Side-chain edits in a minibinder modelled against a transglycosylase SLT domain-containing protein

The starting design was an 85-residue helical minibinder that lay with its first helix against the target, a transglycosylase SLT domain-containing protein from Enterobacterales. All structures and outcomes described here were computed, and none reflects a measured affinity.

Target sequence: MYKTTTAILLCLMISKTSAADCFEQAGRDSNIDPDLLRAIAKVESGLNHLAVGKNPGRGFGIGLMQIDSQNFTHLKKFSITPEMLLDPCLNIYTGAYFLRLAVNRLGYNWDAVGAYNAGFSKSHRQDLRRHQYTSKVRHHYQNIKRK

Starting design: MNKESEFRIIFRILRIVFRLQLKKKVKEFLKENKDDDDDDDDDDEKLLKIYLKLKKKFGKVFKKLFKDDPDMLKEFKKKLEKKKK

This is the structural model for those sequences.
Amino acid sequence: MYKTTTAILLCLMISKTSAADCFEQAGRDSNIDPDLLRAIAKVESGLNHLAVGKNPGRGFGIGLMQIDSQNFTHLKKFSITPEMLLDPCLNIYTGAYFLRLAVNRLGYNWDAVGAYNAGFSKSHRQDLRRHQYTSKVRHHYQNIKRK
Amino acid sequence: MNKESEFRIIFRILRIVFRLQLKKKVKEFLKENKDDDDDDDDDDEKLLKIYLKLKKKFGKVFKKLFKDDPDMLKEFKKKLEKKKK
Repeated sequence: MYKTTTAILLCLMISKTSAADCFEQAGRDSNIDPDLLRAIAKVESGLNHLAVGKNPGRGFGIGLMQIDSQNFTHLKKFSITPEMLLDPCLNIYTGAYFLRLAVNRLGYNWDAVGAYNAGFSKSHRQDLRRHQYTSKVRHHYQNIKRK
Repeated sequence: MNKESEFRIIFRILRIVFRLQLKKKVKEFLKENKDDDDDDDDDDEKLLKIYLKLKKKFGKVFKKLFKDDPDMLKEFKKKLEKKKK
């Protein structure tokens, strides 16, 4: 009984975090420039937290950062369901997590950003996909920084 | 440094998941108990009464629930104080 009432108050208090605040918070927590996260979200979803896009081959992406369905088994370990990834803040943090893993592996550079999209495979095709992706992200990143 | 950033993100993700699950349960509870006048009234007074009951009954547990997100407690208190003027 009283656990349910406590839940009501906590839920009422958590409803007002904007996506803008979550980019800043996730950037701080991941030690990644928040504007890089924004640029990725712009490329991935056009900043539409409800976006569901098919990936080449099999699977799909969900939300602002287009979290790939290939990751859903891993995310289940955190009790994350695909539906929850429509939440802007969880989606941004999940994207920042995967980008941080890429950065930890490749360094804080554009190769890590490319790996966010096209993985780590050392093939000519994947090299081209990583390069094309990073060119788009860098373009939006530079536009954000000009402000 | 690299591992520290990864752990910070993981702990934040776990907190967000907890909040979303809690939000869903609260919505379900409110759906099941909407038959009173709760739909369209002055909810700040009801929230204050619920807050005071929780504080009285739960003391230490109530503080623990807000420990990981002190900004939310601060915002809730601000809203209640503005309502009183």

The binder's Ile9, Ile10, Ile13, Leu14, Ile16, Val17 and Leu20 formed a nonpolar stripe over a target surface that included Phe78, Met84, Leu90, Tyr93 and Tyr97. Beside this stripe, binder Arg8 hydrogen-bonded to the backbone of target Asp29, and binder Arg12 formed a salt bridge with its side chain. Phe66 and Met72, on the binder's second and third helices, rested against target Met13. Each mutant was made from the best design so far and compared with it.

The first mutant, Phe76Val, altered a third-helix residue that had no steady contact with the target. The edit was predicted to be neutral and was not kept. The pose shifted, but the valine also stayed clear of the target, suggesting that the interface had little need of a ring here.

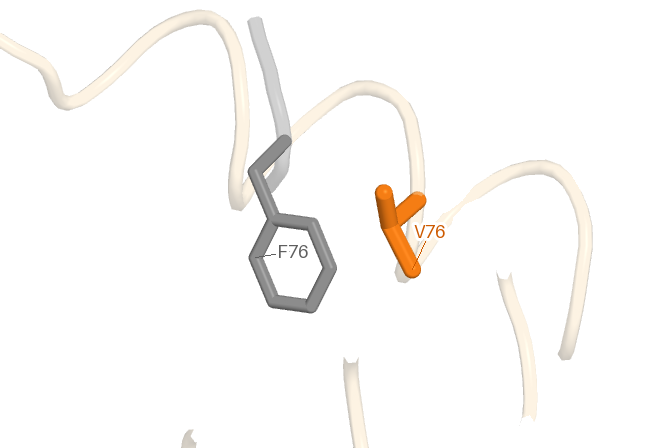
Phe76Val, with the old binder laid onto the new pose and no target residue near enough to draw; close-ups show old side chains in gray, new ones in orange and target residues in blue. Only one of the repeated predictions is pictured each time, with dashes for its possible hydrogen bonds; the text follows the consensus of the predictions, so the two can differ.

Leu20His+Phe58His replaced a leucine that lay against target Met84, Asp87 and Leu90, and a second-helix phenylalanine without a stable contact. This mutant was predicted to bind worse and could not be placed reliably on the target. A polar ring may have suited the Met84 and Leu90 surface poorly, although either edit could have been responsible.

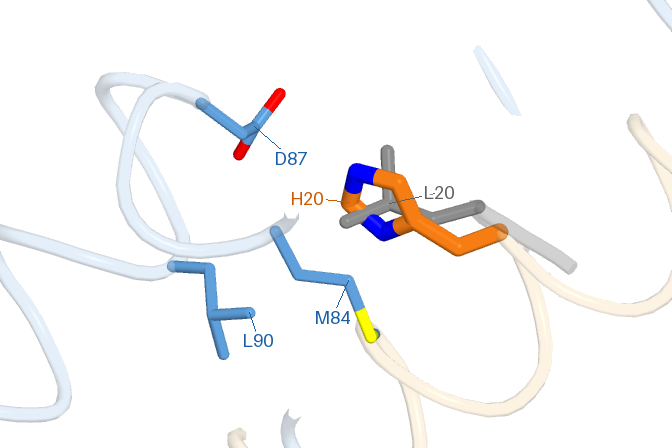
Leu20His, shown with target Met84, Asp87 and Leu90.

Lys27Leu changed a first-helix residue that did not engage the target. Predicted affinity increased greatly, and this became the best design so far. The leucine made no steady contact either, but the pose shifted: binder Ile13 now met target Phe78, while binder Gln21 lay against target Met84 and hydrogen-bonded to the backbone of Ser79. The effect was presumably indirect, perhaps because leucine packed better among the binder's own helices.

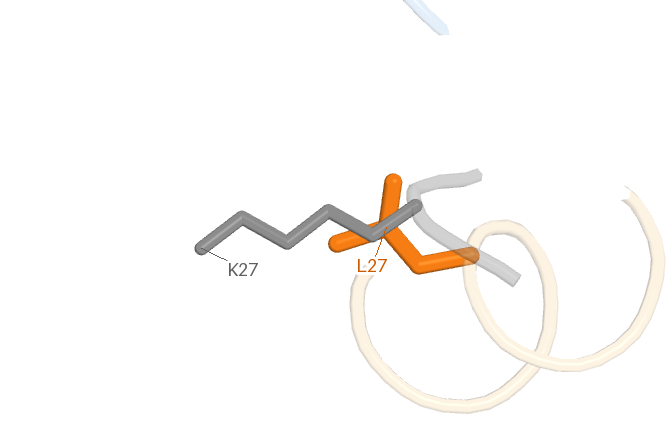
Lys27Leu, with no target residue close enough to be drawn.

In Asn2Ser+Leu47Tyr, the original asparagine had hydrogen-bonded to target Arg100 and touched Asn104, and the second-helix leucine had rested on target Thr6. The modelled interaction became much weaker. Serine scarcely reached the asparagine's partners, while tyrosine lay against target Lys3 and Thr6. The binder moved, losing the contact between its Ile13 and target Phe78, the bond from its Gln21 to target Ser79, and a salt bridge from its Lys24 to target Glu83. The shorter serine, the bulkier tyrosine or both could have caused this.

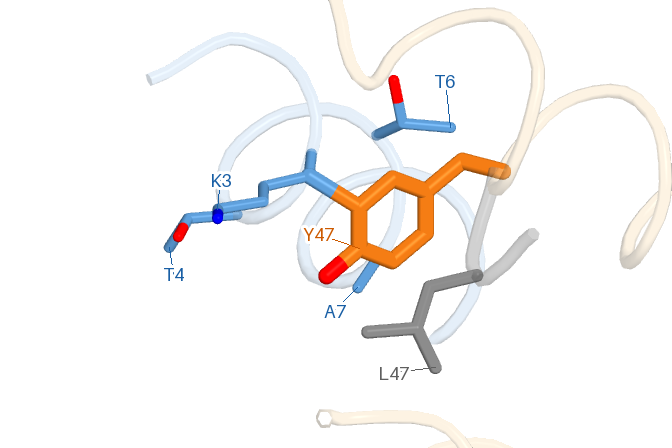
Leu47Tyr beside target Lys3, Thr4, Thr6 and Ala7, with the old binder laid onto the new pose.

Phe29Thr removed a first-helix ring that made no consistent contact with the target. The result was a large predicted loss. Threonine made no contact either, but the binder settled differently, gaining contacts at target Ala7 and Cys11 while its Ile13, Gln21 and Phe58 lost interactions with target Phe78 and Ser79. The phenylalanine may have supported the binder's fold, a role poorly filled by a small, β-branched residue.

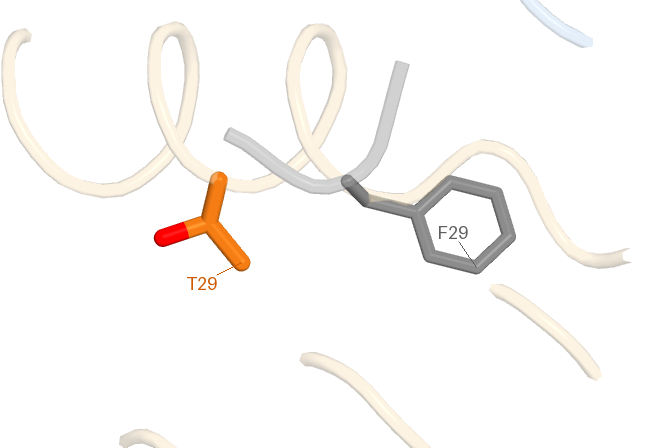
Phe29Thr, with the old binder laid onto the new pose and no target residue within drawing range.

Leu47Phe revisited the leucine on target Thr6, now as a single edit. It was predicted to be strongly deleterious. The ring reached target Leu10 as well as Thr6, but the pose shifted and binder Ile13, Gln21 and Lys24 lost the same interactions as in the tyrosine mutant. An aromatic ring at this position therefore seemed sufficient to displace the first helix.

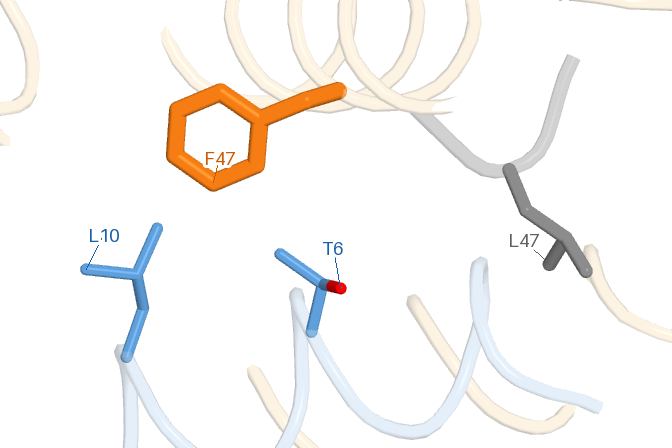
Leu47Phe beside target Thr6 and Leu10, with the old binder laid onto the new pose.

Leu20Phe+Leu30Glu altered the leucine on target Met84, Asp87 and Leu90, along with another that had no steady target partner. Predicted affinity decreased. Phe20 retained Met84 and Asp87 but not Leu90, and Glu30 found no partner. Binder Gln21 and Lys24 also lost their hold on target Ser79, Met84 and Glu83. The ring may have fitted less well than leucine, or the new charge may have unsettled the binder's core.

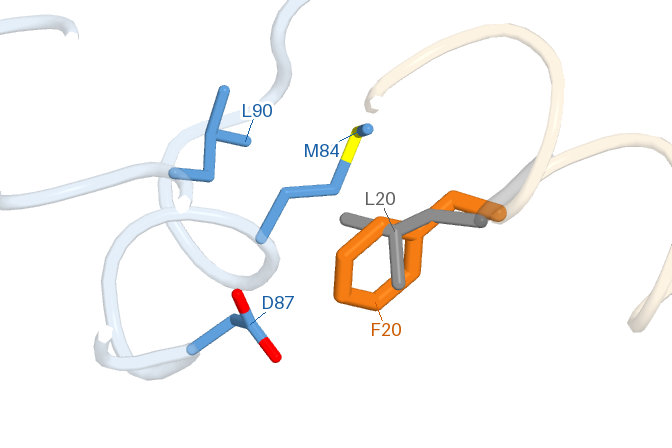
Leu20Phe, shown with target Met84, Asp87 and Leu90.

Ile13Phe+Lys24His replaced the isoleucine that sat among target Phe78, Tyr93 and Tyr97, and the lysine paired with target Glu83. The mutant was predicted to bind far worse. In a shifted pose, Phe13 kept the aromatic neighbours and added target Ile80 and Thr94, whereas His24 made no steady contact. Crowding at position 13 and the missing salt bridge were both plausible causes, and touching more of the target evidently did not compensate.

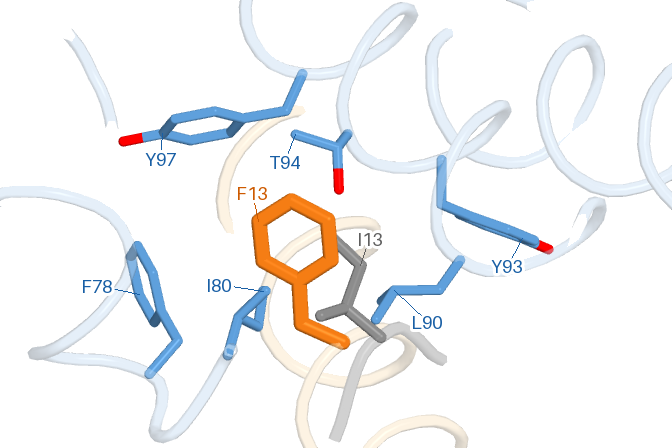
Ile13Phe among target Phe78, Ile80, Leu90, Tyr93, Thr94 and Tyr97.

Leu65Asn changed a second-helix leucine that leaned on target Lys77 and Phe78. Predicted binding was essentially unchanged, and the leucine was retained. Asparagine still touched Phe78 and hydrogen-bonded to the backbone of Lys77, so a polar interaction may have offset the loss of nonpolar packing.

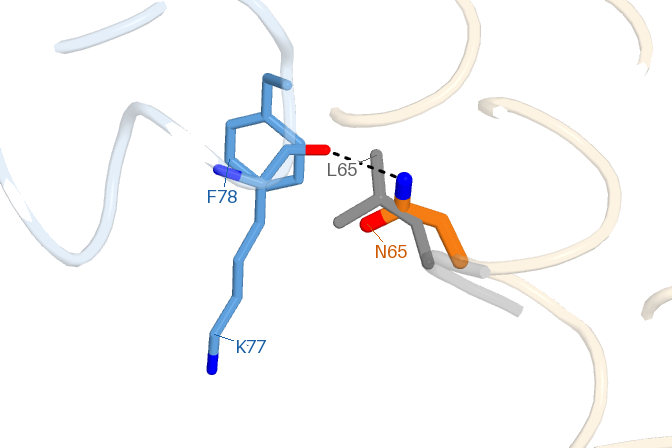
Leu65Asn next to target Lys77 and Phe78.

Arg8Tyr+Ile13Trp exchanged the arginine bonded to the backbone of target Asp29 and the isoleucine lying on target Phe78, Tyr93 and Tyr97. The modelled interaction weakened sharply, and no dependable pose emerged. As with phenylalanine, a large ring may not have fitted at position 13, but the simultaneous loss of Arg8 left the cause uncertain.

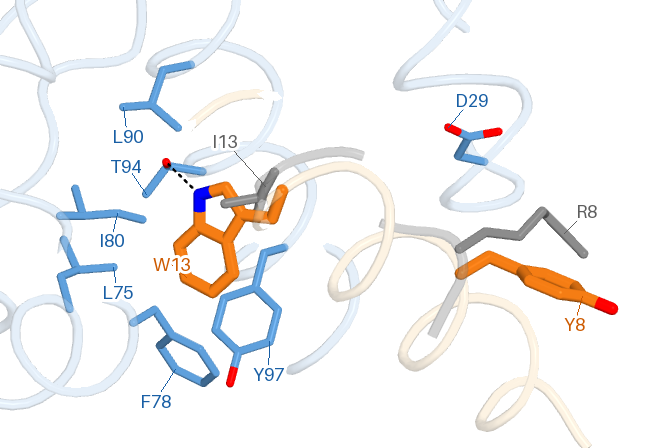
Arg8Tyr+Ile13Trp, shown with target residues including Asp29, Phe78, Ile80, Leu90 and Tyr97.

Asp44Ser altered a second-helix aspartate that touched target Lys3 and Thr5. The edit proved neutral in the prediction and was not carried forward. Serine formed a hydrogen bond to Thr5, suggesting that a small polar group could stand in for the negative charge.

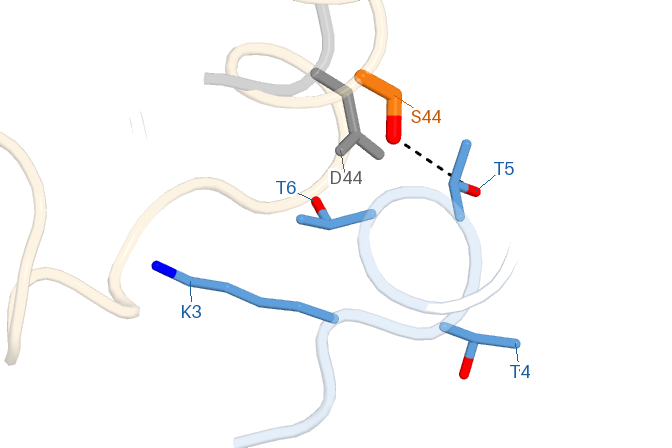
Asp44Ser beside target Lys3, Thr4, Thr5 and Thr6.

Ile16Arg+Asp44Glu changed the isoleucine on target Cys89, Leu90 and Tyr93, and the same aspartate by target Lys3 and Thr5. The modelled interaction became stronger, making this the best design so far. Arg16 preserved the isoleucine's packing and added a salt bridge to target Asp87, as suits a long hydrocarbon stem with a charged tip. Glu44 kept the aspartate's contacts and hydrogen-bonded to both the backbone and side chains of target Thr5 and Thr6. Binder Ile9 and Arg12 also reached target Ala26 and Gln25, respectively. Greater reach may have helped at both edited positions, but neither edit was tested alone.

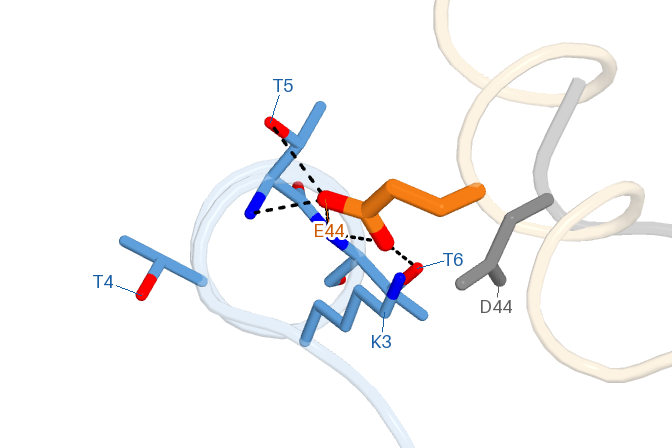
Asp44Glu beside target Lys3, Thr4, Thr5 and Thr6.

Val26Phe enlarged a first-helix residue that rested on target Met13. It was predicted to be deleterious. The ring lay instead against target Leu10, Cys11 and Ile14, and the pose changed. Binder Gln21 and Glu44 lost their bonds to the backbones of target Ser79 and Thr5, respectively, so accommodating the ring probably cost more than its new packing returned.

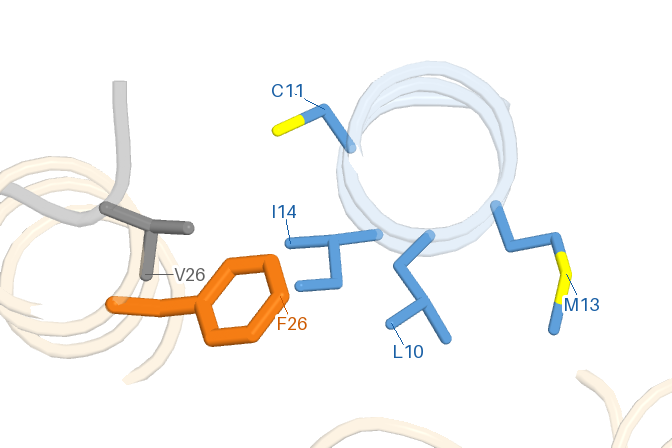
Val26Phe with target Leu10, Cys11, Met13 and Ile14.

Ser5Arg+Glu44Asn replaced a serine touching target Ser30 and Arg100, and the glutamate bonded to target Thr5 and Thr6. Predicted affinity remained about the same, and neither edit was kept. In the shifted pose, Asn44 only grazed target Lys3 and Thr4. Arg5 retained the serine's contacts, reached target Asn31 and hydrogen-bonded to the backbone of Arg28, while binder Arg8 traded its backbone bond to target Asp29 for a salt bridge. These changes may have balanced out, or the glutamate's bonds may have contributed little.

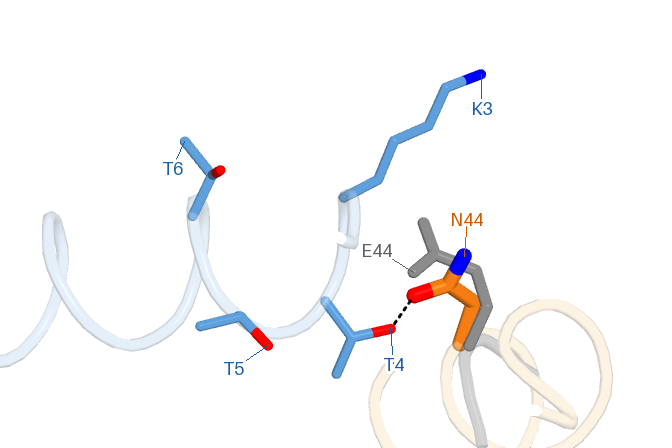
Glu44Asn near target Lys3, Thr4, Thr5 and Thr6.

Met1Asn changed the binder's terminal residue, which only brushed target Asn31. There was no clear predicted gain or loss, and methionine was retained. Asparagine made no steady contact, consistent with a peripheral position. The pose nevertheless moved and binder Glu44 lost its bonds to target Thr5, again suggesting that these were dispensable.

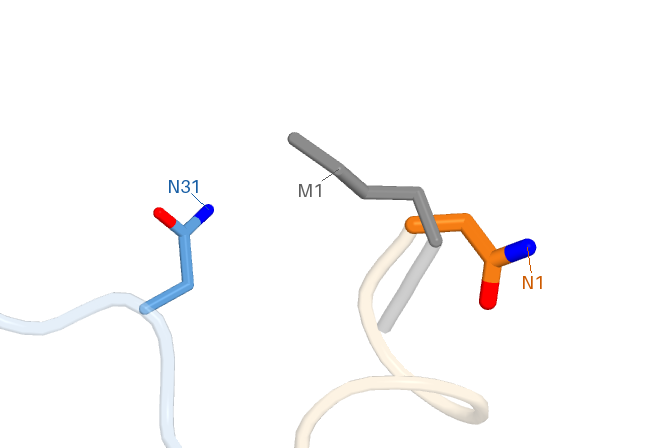
Met1Asn, shown with target Asn31.

Arg12Lys+Leu65His altered the leucine on target Lys77 and Phe78, and an arginine that bridged to target Asp29 and touched Gln25 and Tyr93, close to the like-charged Arg28. The pair produced a predicted loss. Lys12 kept the salt bridge and Tyr93 but no longer met Gln25, while His65 kept the leucine's contacts and bonded to the Lys77 backbone. The pose shifted, and binder Asn2 and Glu6 lost contacts with target Leu101 and Asn104. Since asparagine had been tolerated at position 65, the lysine was the likelier cause, though histidine could not be excluded.

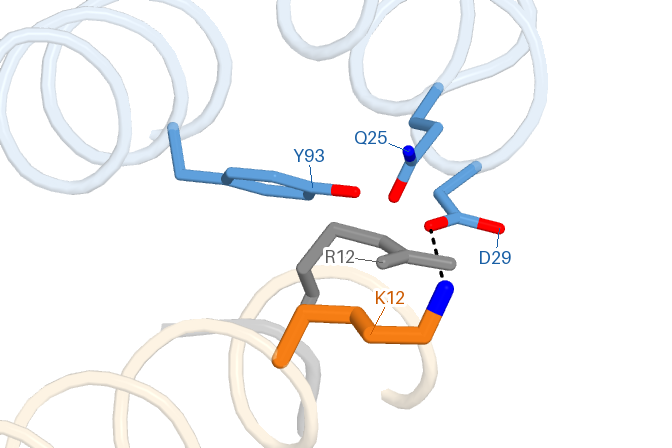
Arg12Lys with target Gln25, Asp29 and Tyr93.

Gln21Arg replaced a glutamine that hydrogen-bonded to both the backbone and side chain of target Ser79 and lay against Met84. This mutant was predicted to bind worse. Arginine retained only the backbone bond, and the shifted pose cost binder Arg12 its packing on target Asp29 and binder Glu44 its bonds to target Thr5. The shorter amide, able to both donate and accept hydrogen bonds, probably matched this site better.

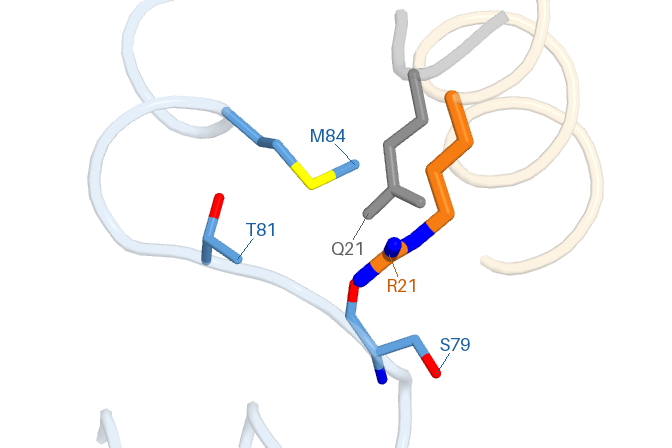
Gln21Arg beside target Ser79, Thr81 and Met84.

The best design overall thus carried Ile16Arg+Lys27Leu+Asp44Glu. It had a confidently modelled interface and was predicted to bind far better than the starting design.

Final design: MNKESEFRIIFRILRRVFRLQLKKKVLEFLKENKDDDDDDDDDEEKLLKIYLKLKKKFGKVFKKLFKDDPDMLKEFKKKLEKKKK

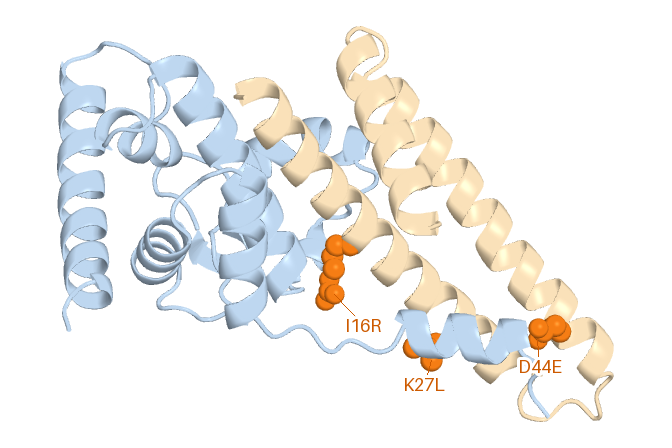
The final complex, with the target in pale blue, the binder in pale orange and side chains that differ from the start as orange spheres.

Against this target, the predictions favored a helix presenting aliphatic side chains to the surface formed by target Phe78, Met84, Leu90, Tyr93 and Tyr97. Binder Ile9, Ile10, Ile13, Leu14, Val17 and Leu20 carried this contact, although only positions 13 and 20 were varied. Around it, the preferred binder residues were arginines at 8 and 12 facing target Asp29, an arginine at 16 reaching target Asp87, and a glutamine at 21 for target Ser79; of these, only the glutamine was tested alone. Binder position 44 accepted several polar residues near target Thr5, and position 65 accepted leucine or asparagine. Away from the interface, the predictions favored leucine at 27 and phenylalanine at 29, probably for their effect on the binder's own packing. They disfavored replacing Val26 or Leu47 with an aromatic ring, and likewise Ile13 or Leu20, on the less certain evidence of paired edits.